The target is a DUF2017 domain-containing protein from Actinomycetes.

Target sequence: MSDVVDSAEPAARTGHRLQLPRDTDPQDVLAMVRNVRPGAEFSEDGSLETGEDTRLVPDPSPRGAGRWTIETPRVREDPVPEGMGDSHGYGRAFPEGMPFDVERRALDLVWSLARRLYGAVVTDDGVRLEPHPFHLRDLIVVSPHALAPESLAELIAPLEPEAELDQVADGTPRTGYSATIPLGDGDEIVVRVSRSSRHSALDAVAWLDDAVDYELVHVPRDDEEDAIEVPDAETAERWSLGYRRIGLIAGLLTETVGGYVVDLEGFLVDPADLA

Starting minibinder: MSNIIFFPGGRRHMSRKLFIKYVQIAIKWLSERGVDEDDILDKLILRFKDYLGPDLSDEAIEIMEELVEEFYS

Folding the sequences together gives this model.
Amino acid sequence: MSDVVDSAEPAARTGHRLQLPRDTDPQDVLAMVRNVRPGAEFSEDGSLETGEDTRLVPDPSPRGAGRWTIETPRVREDPVPEGMGDSHGYGRAFPEGMPFDVERRALDLVWSLARRLYGAVVTDDGVRLEPHPFHLRDLIVVSPHALAPESLAELIAPLEPEAELDQVADGTPRTGYSATIPLGDGDEIVVRVSRSSRHSALDAVAWLDDAVDYELVHVPRDDEEDAIEVPDAETAERWSLGYRRIGLIAGLLTETVGGYVVDLEGFLVDPADLA
Amino acid sequence: MSNIIFFPGGRRHMSRKLFIKYVQIAIKWLSERGVDEDDILDKLILRFKDYLGPDLSDEAIEIMEELVEEFYS
């Protein structure tokens, strides 16, 4: 019997929706949410509890397959100032008050799920956000093995012969170093190697305290590209190509130094999907 | 490389030029809404944490500090 879980007061809570493909396994949603919210679990009524008073409620009807209602506290601040970027479309979707704190983190979570699972977010006022799969191209290889700068350069040279170590880096994995790969039209890939930051998806990994991050960053030629919500076809193609080349490097690193791949939002990426 | 601001915790990067532009817009906007000079930096950090991620780099915070000082100088 459905009870109070499905009937939040309209003034106090949101009703944003996550629309995923109809054949999405709810267990895959749980597994992905646990990458960034390890305590997430299904409740007895079938809702996915994600912490921070936020739950994802699957539509039980056959016509609602793949649809999830996003229940989170309504927390709003002033609208986004004119001239700011709107990469996620929130400025467009929330012209009278920008989601903040708990509500913003809930929206970011489901925006990321939509991006990773080829879905969409529909705000409680009916605005549709369709994150491009390559809106974020960056990957991090998290590895127990630290390559010296020269070894990294030698490793990637067959894939990217124009890669150059940056002179600003101190030249060790402990102190950090980087390499820049020009892509021929002003876009770049930056490889940044440093002591690993915290990755909640990897909390159980024994060697994480001594791990190294190999961050692979796509740097577009136009500064304002970071603000684009919906790319045109030419931009989408460059994003796709950047991700493909980052994926080849990540795959090679994973094969060579072992470890795991996470995206810049903290979600695990299966290296087999990068070929 | 020196032209990119990296945000800790796996958040997206942003070009230094774009970050400076957005911080300048935000400072002006907060000032116009009556936020006191003494509170501007804390508000910027709070807004940019929520916009870009939970941890801002030391470099990003230093840039914010410099831009606030310039605005009120």

Every structure here is computed rather than measured, and each effect on binding is a call based on how a prediction model rated the interface.

## Position 22

Q: What does Tyr22→Leu do in the binder's first helix?

A: It is predicted to weaken binding greatly. Tyr22 lies against the target's Met84 and Gly85 and hydrogen-bonds to the Gly85 backbone. Leucine has neither ring nor hydroxyl, and this candidate cannot be placed reliably, so which loss matters is unclear.

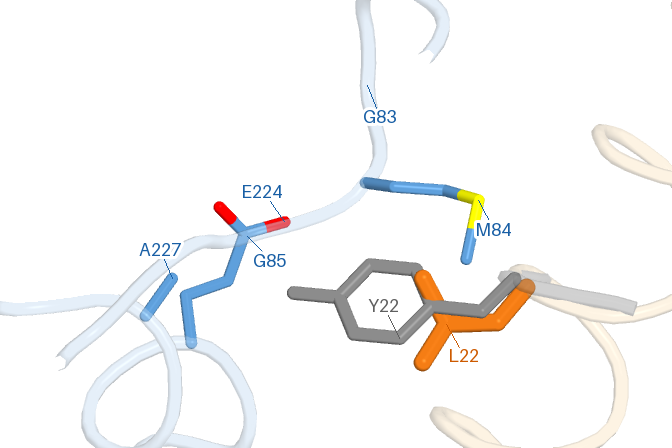
Tyr22→Leu near Met84 and Gly85, with the old side chain gray, the new one orange and target residues blue. The close-ups each come from a single predicted structure, whose polar contacts are dashed; the text follows the consensus of the predictions, so the two can differ.

## Position 50

Q: How does Asp50→Asn fare in the second helix?

A: Predicted binding strengthens. Asp50 already meets the target's Phe100 and the Asp101 backbone. Asparagine keeps both and adds hydrogen bonds to Glu77, Arg104 and the Pro99 backbone. A neutral amide that can donate hydrogen bonds probably suits these acidic neighbours better than a carboxylate. This candidate becomes the parent, the design that further mutations build on.

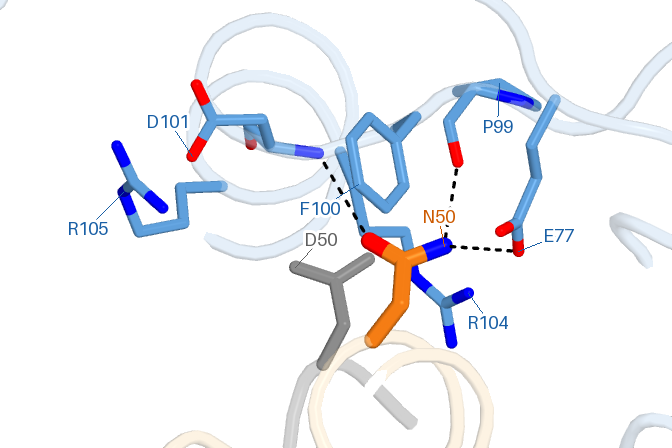
Asp50→Asn with the target's Glu77, Pro99, Phe100, Asp101 and Arg104.

## Positions 12, 17, 18 and 29

Q: What follows from Arg12→Asn in a loop, with Lys17→Tyr, Leu18→Arg and Trp29→Met in the first helix?

A: The set is predicted to weaken binding sharply. Position 12 loses its hydrogen bond to the target's Ser87, Tyr17 only grazes Asp223, and Met29 keeps Pro81 but loses Asp78. Arg18 trades Asp226 for Asp223, while the binder's Lys21 loses its salt bridge to Glu224. No single mutation can be blamed.

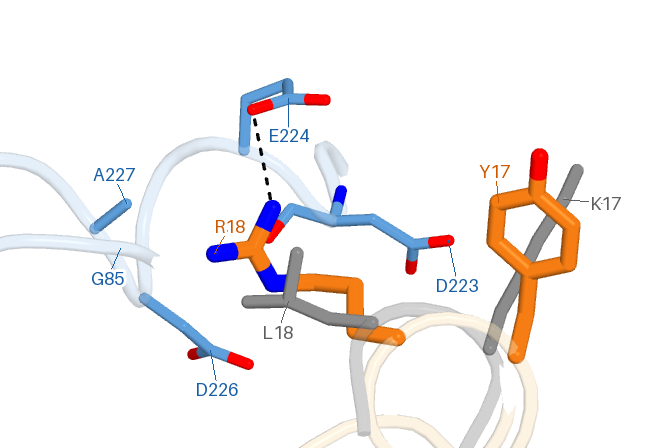
Leu18→Arg and Lys17→Tyr beside the target's Asp223, Glu224 and Asp226.

## Positions 21, 22, 47 and 51

Q: What about Lys21→Tyr, Tyr22→Leu, Arg47→Asn and Tyr51→Val, across both helices?

A: Binding is predicted to be far weaker, and no dependable arrangement emerges. In the parent, Lys21 pairs with the target's Glu224, Arg47 hydrogen-bonds to the Pro79 backbone, and both tyrosines contact Met84 and Gly85. Tyr22→Leu is costly even alone, so this says little about the others.

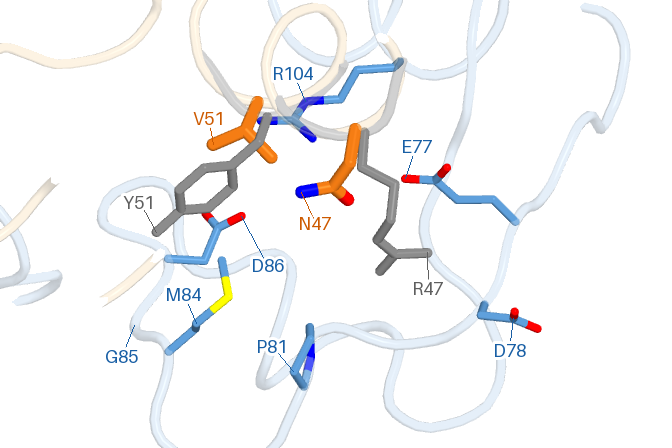
Tyr51→Val and Arg47→Asn laid onto the parent's pose, near the target's Glu77, Pro81, Met84 and Gly85.

## Position 25

Q: What happens with Ile25→Gly in the first helix?

A: A large weakening of binding is predicted. Ile25 rests against the target's Gly83 and Met84, whereas glycine makes no lasting contact. Removing the side chain probably leaves a gap against this loop, and glycine may also loosen the helix.

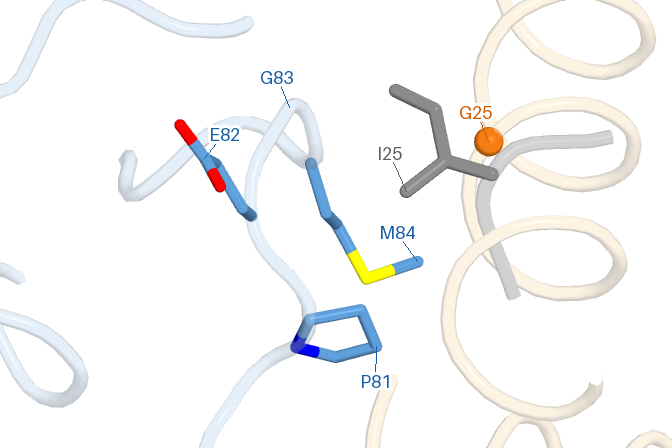
Ile25→Gly opposite the target's Gly83 and Met84.

## Position 47

Q: Does Arg47→Lys matter in the second helix?

A: Predicted binding stays about the same, and the parent is retained. Lysine gives up arginine's hydrogen bond to the target's Pro79 backbone, but forms a salt bridge with Glu77 and touches Pro81. Either long, positive side chain seems to suit this acidic loop.

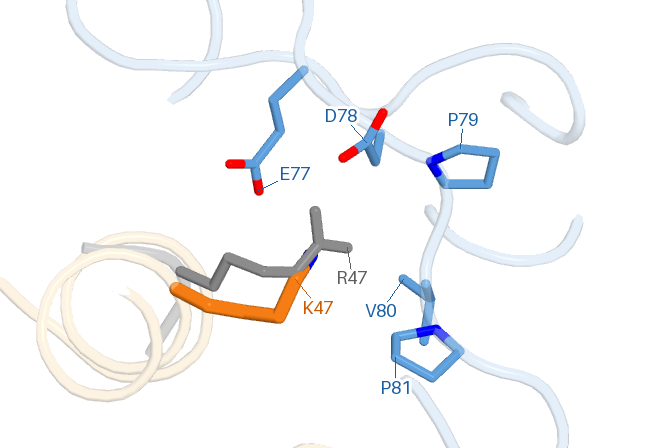
Arg47→Lys with the target's Glu77, Pro79 and Pro81.

## Positions 11, 14, 47 and 50

Q: What comes of Arg11→Ser in a loop, Met14→Lys in the second strand, and Arg47→His and Asn50→Arg in the second helix?

A: Together they are predicted to weaken binding considerably. The binder shifts, and Ser11 lacks arginine's links to the target's Asp86 and His88. Lys14 gains a salt bridge to Asp138 but sits near the positive Arg137, and His47 swaps Pro79 for Pro81. Arg50 pairs with Glu77 yet loses asparagine's backbone hydrogen bonds. The new salt bridges apparently do not make up for the rest.

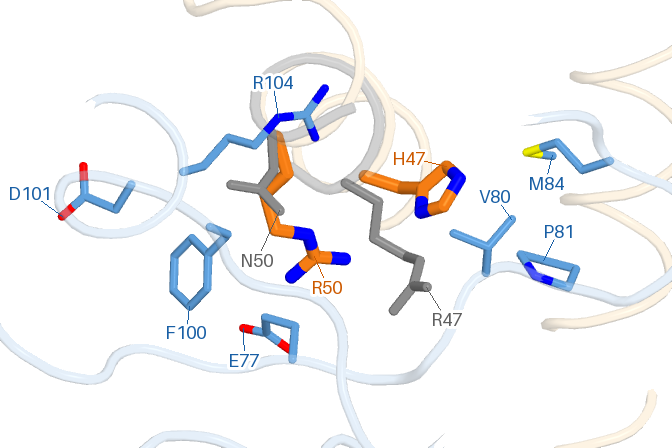
Asn50→Arg and Arg47→His near the target's Glu77, Pro81 and Phe100.

## Position 13

Q: What is the effect of His13→Glu in the second strand?

A: It is predicted to weaken binding. Glutamate keeps histidine's contact with the target's Val217 and gains a salt bridge to Arg192, but it also approaches the negative Asp138 and Glu215. The binder's Phe6 loses Arg192 too. Repulsion and that lost packing plausibly outweigh the new pairing.

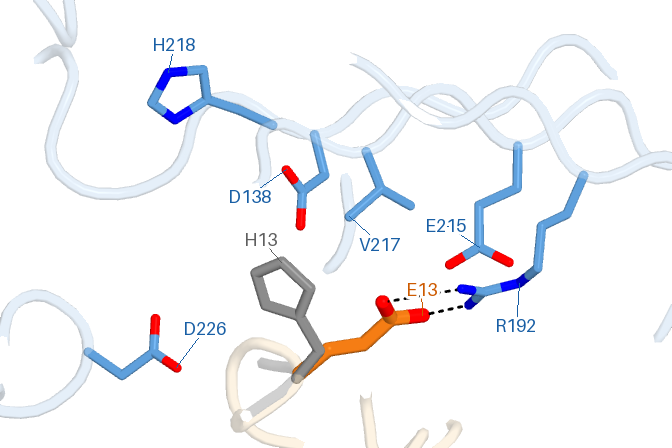
His13→Glu among the target's Asp138, Arg192, Glu215 and Val217.

## Positions 10, 18, 22 and 26

Q: How do Gly10→Ile in a loop and Leu18→Trp, Tyr22→Phe and Ala26→Ile in the first helix perform?

A: Predicted binding falls steeply. In the parent, Gly10 and Ala26 just brush the target's Leu264 and Met84, Leu18 meets Asp226, and Tyr22 hydrogen-bonds to Gly85. Added bulk may crowd the interface, but with the binder's placement uncertain, contacts cannot settle the cause.

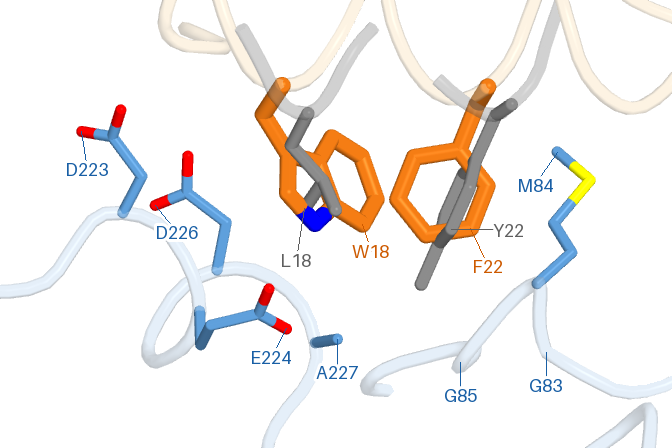
Leu18→Trp and Tyr22→Phe near the target's Met84, Gly85 and Asp226.

## Positions 17, 18, 21 and 25

Q: What if the first helix takes Lys17→Gln, Leu18→Phe, Lys21→Pro and Ile25→Phe?

A: Much weaker binding is predicted, with no trustworthy placement. The original residues contact the target's Asp223, Asp226, Glu224 and Met84, respectively. Removing both lysines strips positive charge from beside an acidic patch, and proline may distort the helix, though neither effect is tested alone.

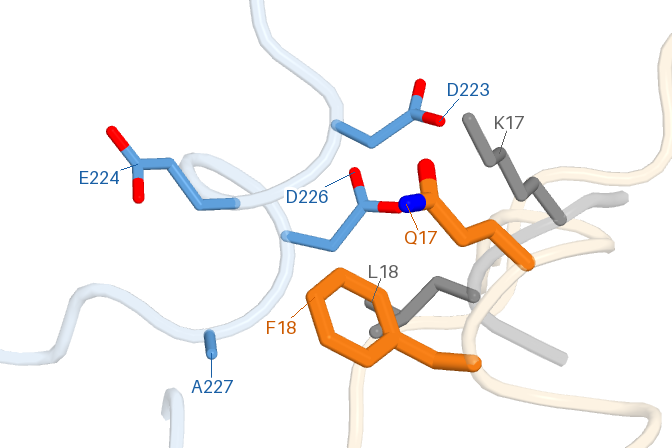
Leu18→Phe and Lys17→Gln beside the target's Asp223, Glu224 and Asp226.

## Position 18

Q: And Leu18→Tyr by itself?

A: This mutation is predicted to weaken binding. Leucine contacts the target's Asp226, while tyrosine lies against Glu224 and Ala227. The binder also loses the hydrogen bonds from Ser15 to Asp226 and from Asn50 to Glu77, suggesting that the larger ring nudges it out of position.

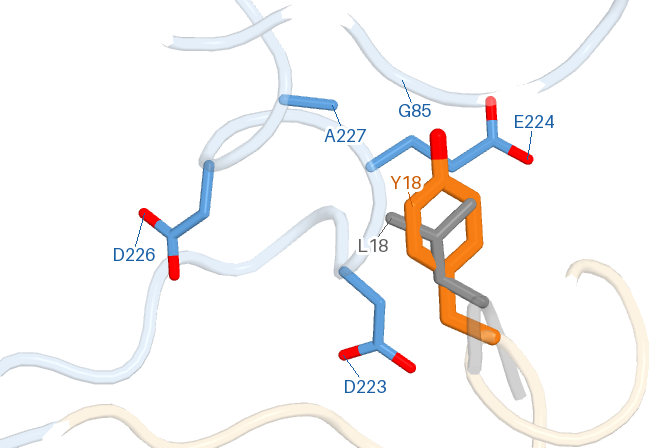
Leu18→Tyr with the target's Glu224, Asp226 and Ala227.

## Position 50 again

Q: What does Asn50→Leu do in the second helix?

A: Binding is expected to weaken. Leucine is similar in size and still touches the target's Phe100, but the hydrogen bonds to Glu77, Pro99, Asp101 and Arg104 disappear. Being uncharged is apparently not enough here, and the amide itself seems to matter.

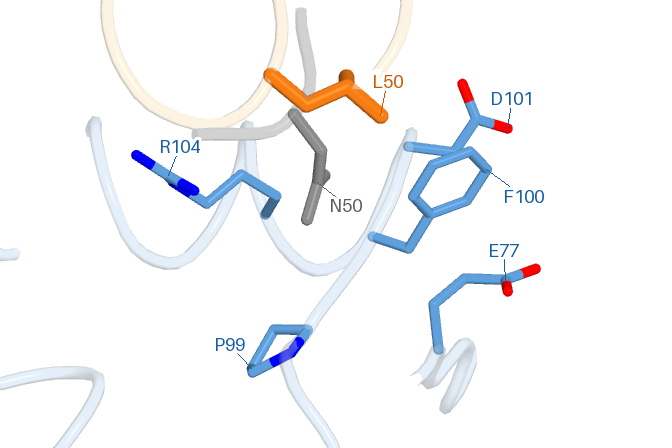
Asn50→Leu with the target's Glu77, Pro99, Phe100 and Asp101.

## Positions 17, 18, 25 and 50

Q: Where do Lys17→Tyr, Leu18→Ile, Ile25→Asn and Asn50→Ile lead, across both helices?

A: They are predicted to weaken binding severely, and the binder's location is unresolved. Position 25 turns polar opposite the target's Met84, while position 50 loses its amide beside Asp101. Both fit the earlier single mutations, but the changes facing Asp223 and Asp226 may also contribute.

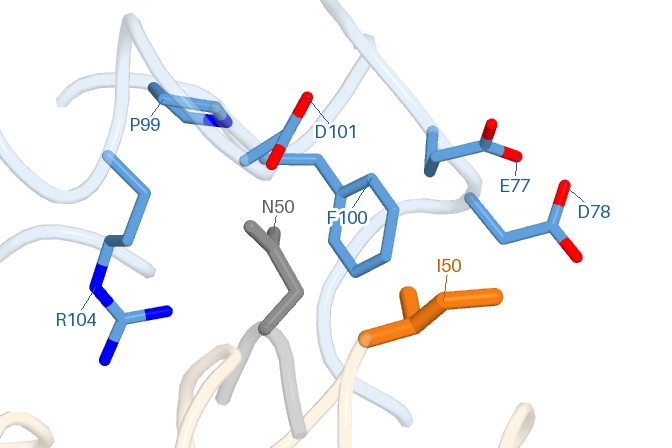
Asn50→Ile near the target's Glu77, Phe100 and Asp101.

## Positions 6, 26, 29 and 54

Q: What results from Phe6→Trp in the first strand, Ala26→Tyr and Trp29→Phe in the first helix, and Pro54→Ala in a loop?

A: The combination is predicted to strengthen binding. Where alanine only skims the target's Met84, Tyr26 lies against Met84 and Pro81 and hydrogen-bonds to Asp78. Phe29 keeps Asp78 and Pro81 and adds Pro79. Trp6 retains Arg192 and Val217, and position 54 still makes no regular contact. Fuller aromatic coverage of the proline-rich loop may explain the gain, although no mutation is isolated. This candidate becomes the parent.

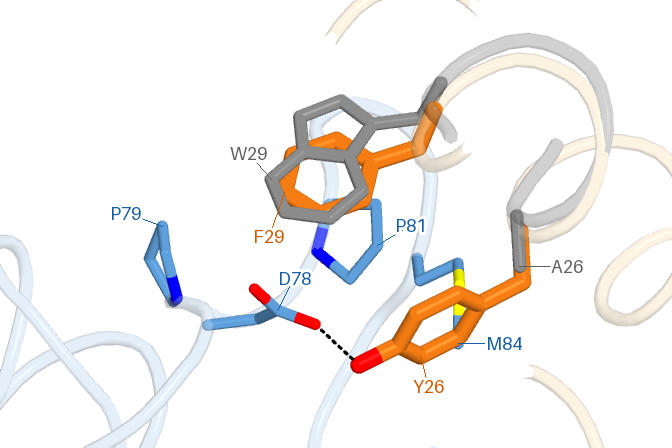
Trp29→Phe and Ala26→Tyr against the target's Asp78, Pro79, Pro81 and Met84.

## Positions 11, 17, 22 and 46

Q: What about Arg11→His in a loop, with Lys17→Glu, Tyr22→Phe and Leu46→Ile in the helices?

A: Predicted binding is essentially unchanged, so the parent stays. His11 leaves the target's Leu264 and hydrogen-bonds to Ser197 and Glu215, while Glu17 puts a like charge beside Asp223, so gains and losses may cancel. Ile46 keeps Phe100. Phe22 holds Met84 and Ala227 without the Gly85 hydrogen bond, suggesting that the ring matters more than the hydroxyl.

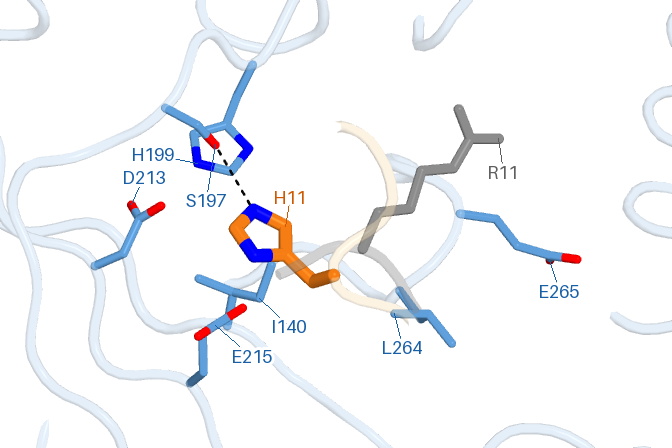
Arg11→His near the target's Ser197, Glu215 and Leu264.

## What this target wants

The best design carries Phe6→Trp, Ala26→Tyr, Trp29→Phe, Asp50→Asn and Pro54→Ala. It is predicted to bind far more strongly than the starting design, with a confidently modelled interface.

Final sequence: MSNIIWFPGGRRHMSRKLFIKYVQIYIKFLSERGVDEDDILDKLILRFKNYLGADLSDEAIEIMEELVEEFYS

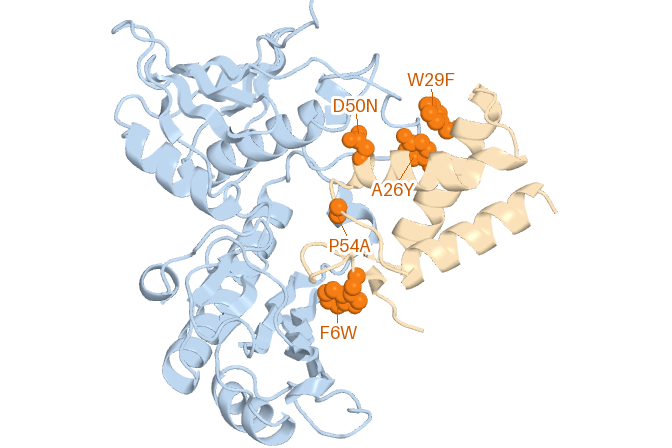
The final complex, with the target pale blue, the binder pale orange and side chains that differ from the start as orange spheres.

The predictions favor covering the target's loop from Asp78 to Gly85 with an aromatic ring at binder position 22 and a hydrophobic side chain such as isoleucine at 25. Tyr26, Phe29 and Tyr51 extend that surface, though their individual worth is untested. At position 50, asparagine is favored over aspartate or leucine for hydrogen bonding around the target's Pro99 to Arg104.

In the best model, the binder's Lys21, Arg33 and Arg47 pair with the target's Glu224, Asp78 and Glu77, and lysine also serves at 47. The binder's Ile4, Trp6 and His13 cover the target's Val217 and Val219.

The predictions argue against glutamate at 13, tyrosine at 18, leucine at 22 and glycine at 25, and against counting on a new salt bridge without checking the neighbouring charges and the contacts it displaces.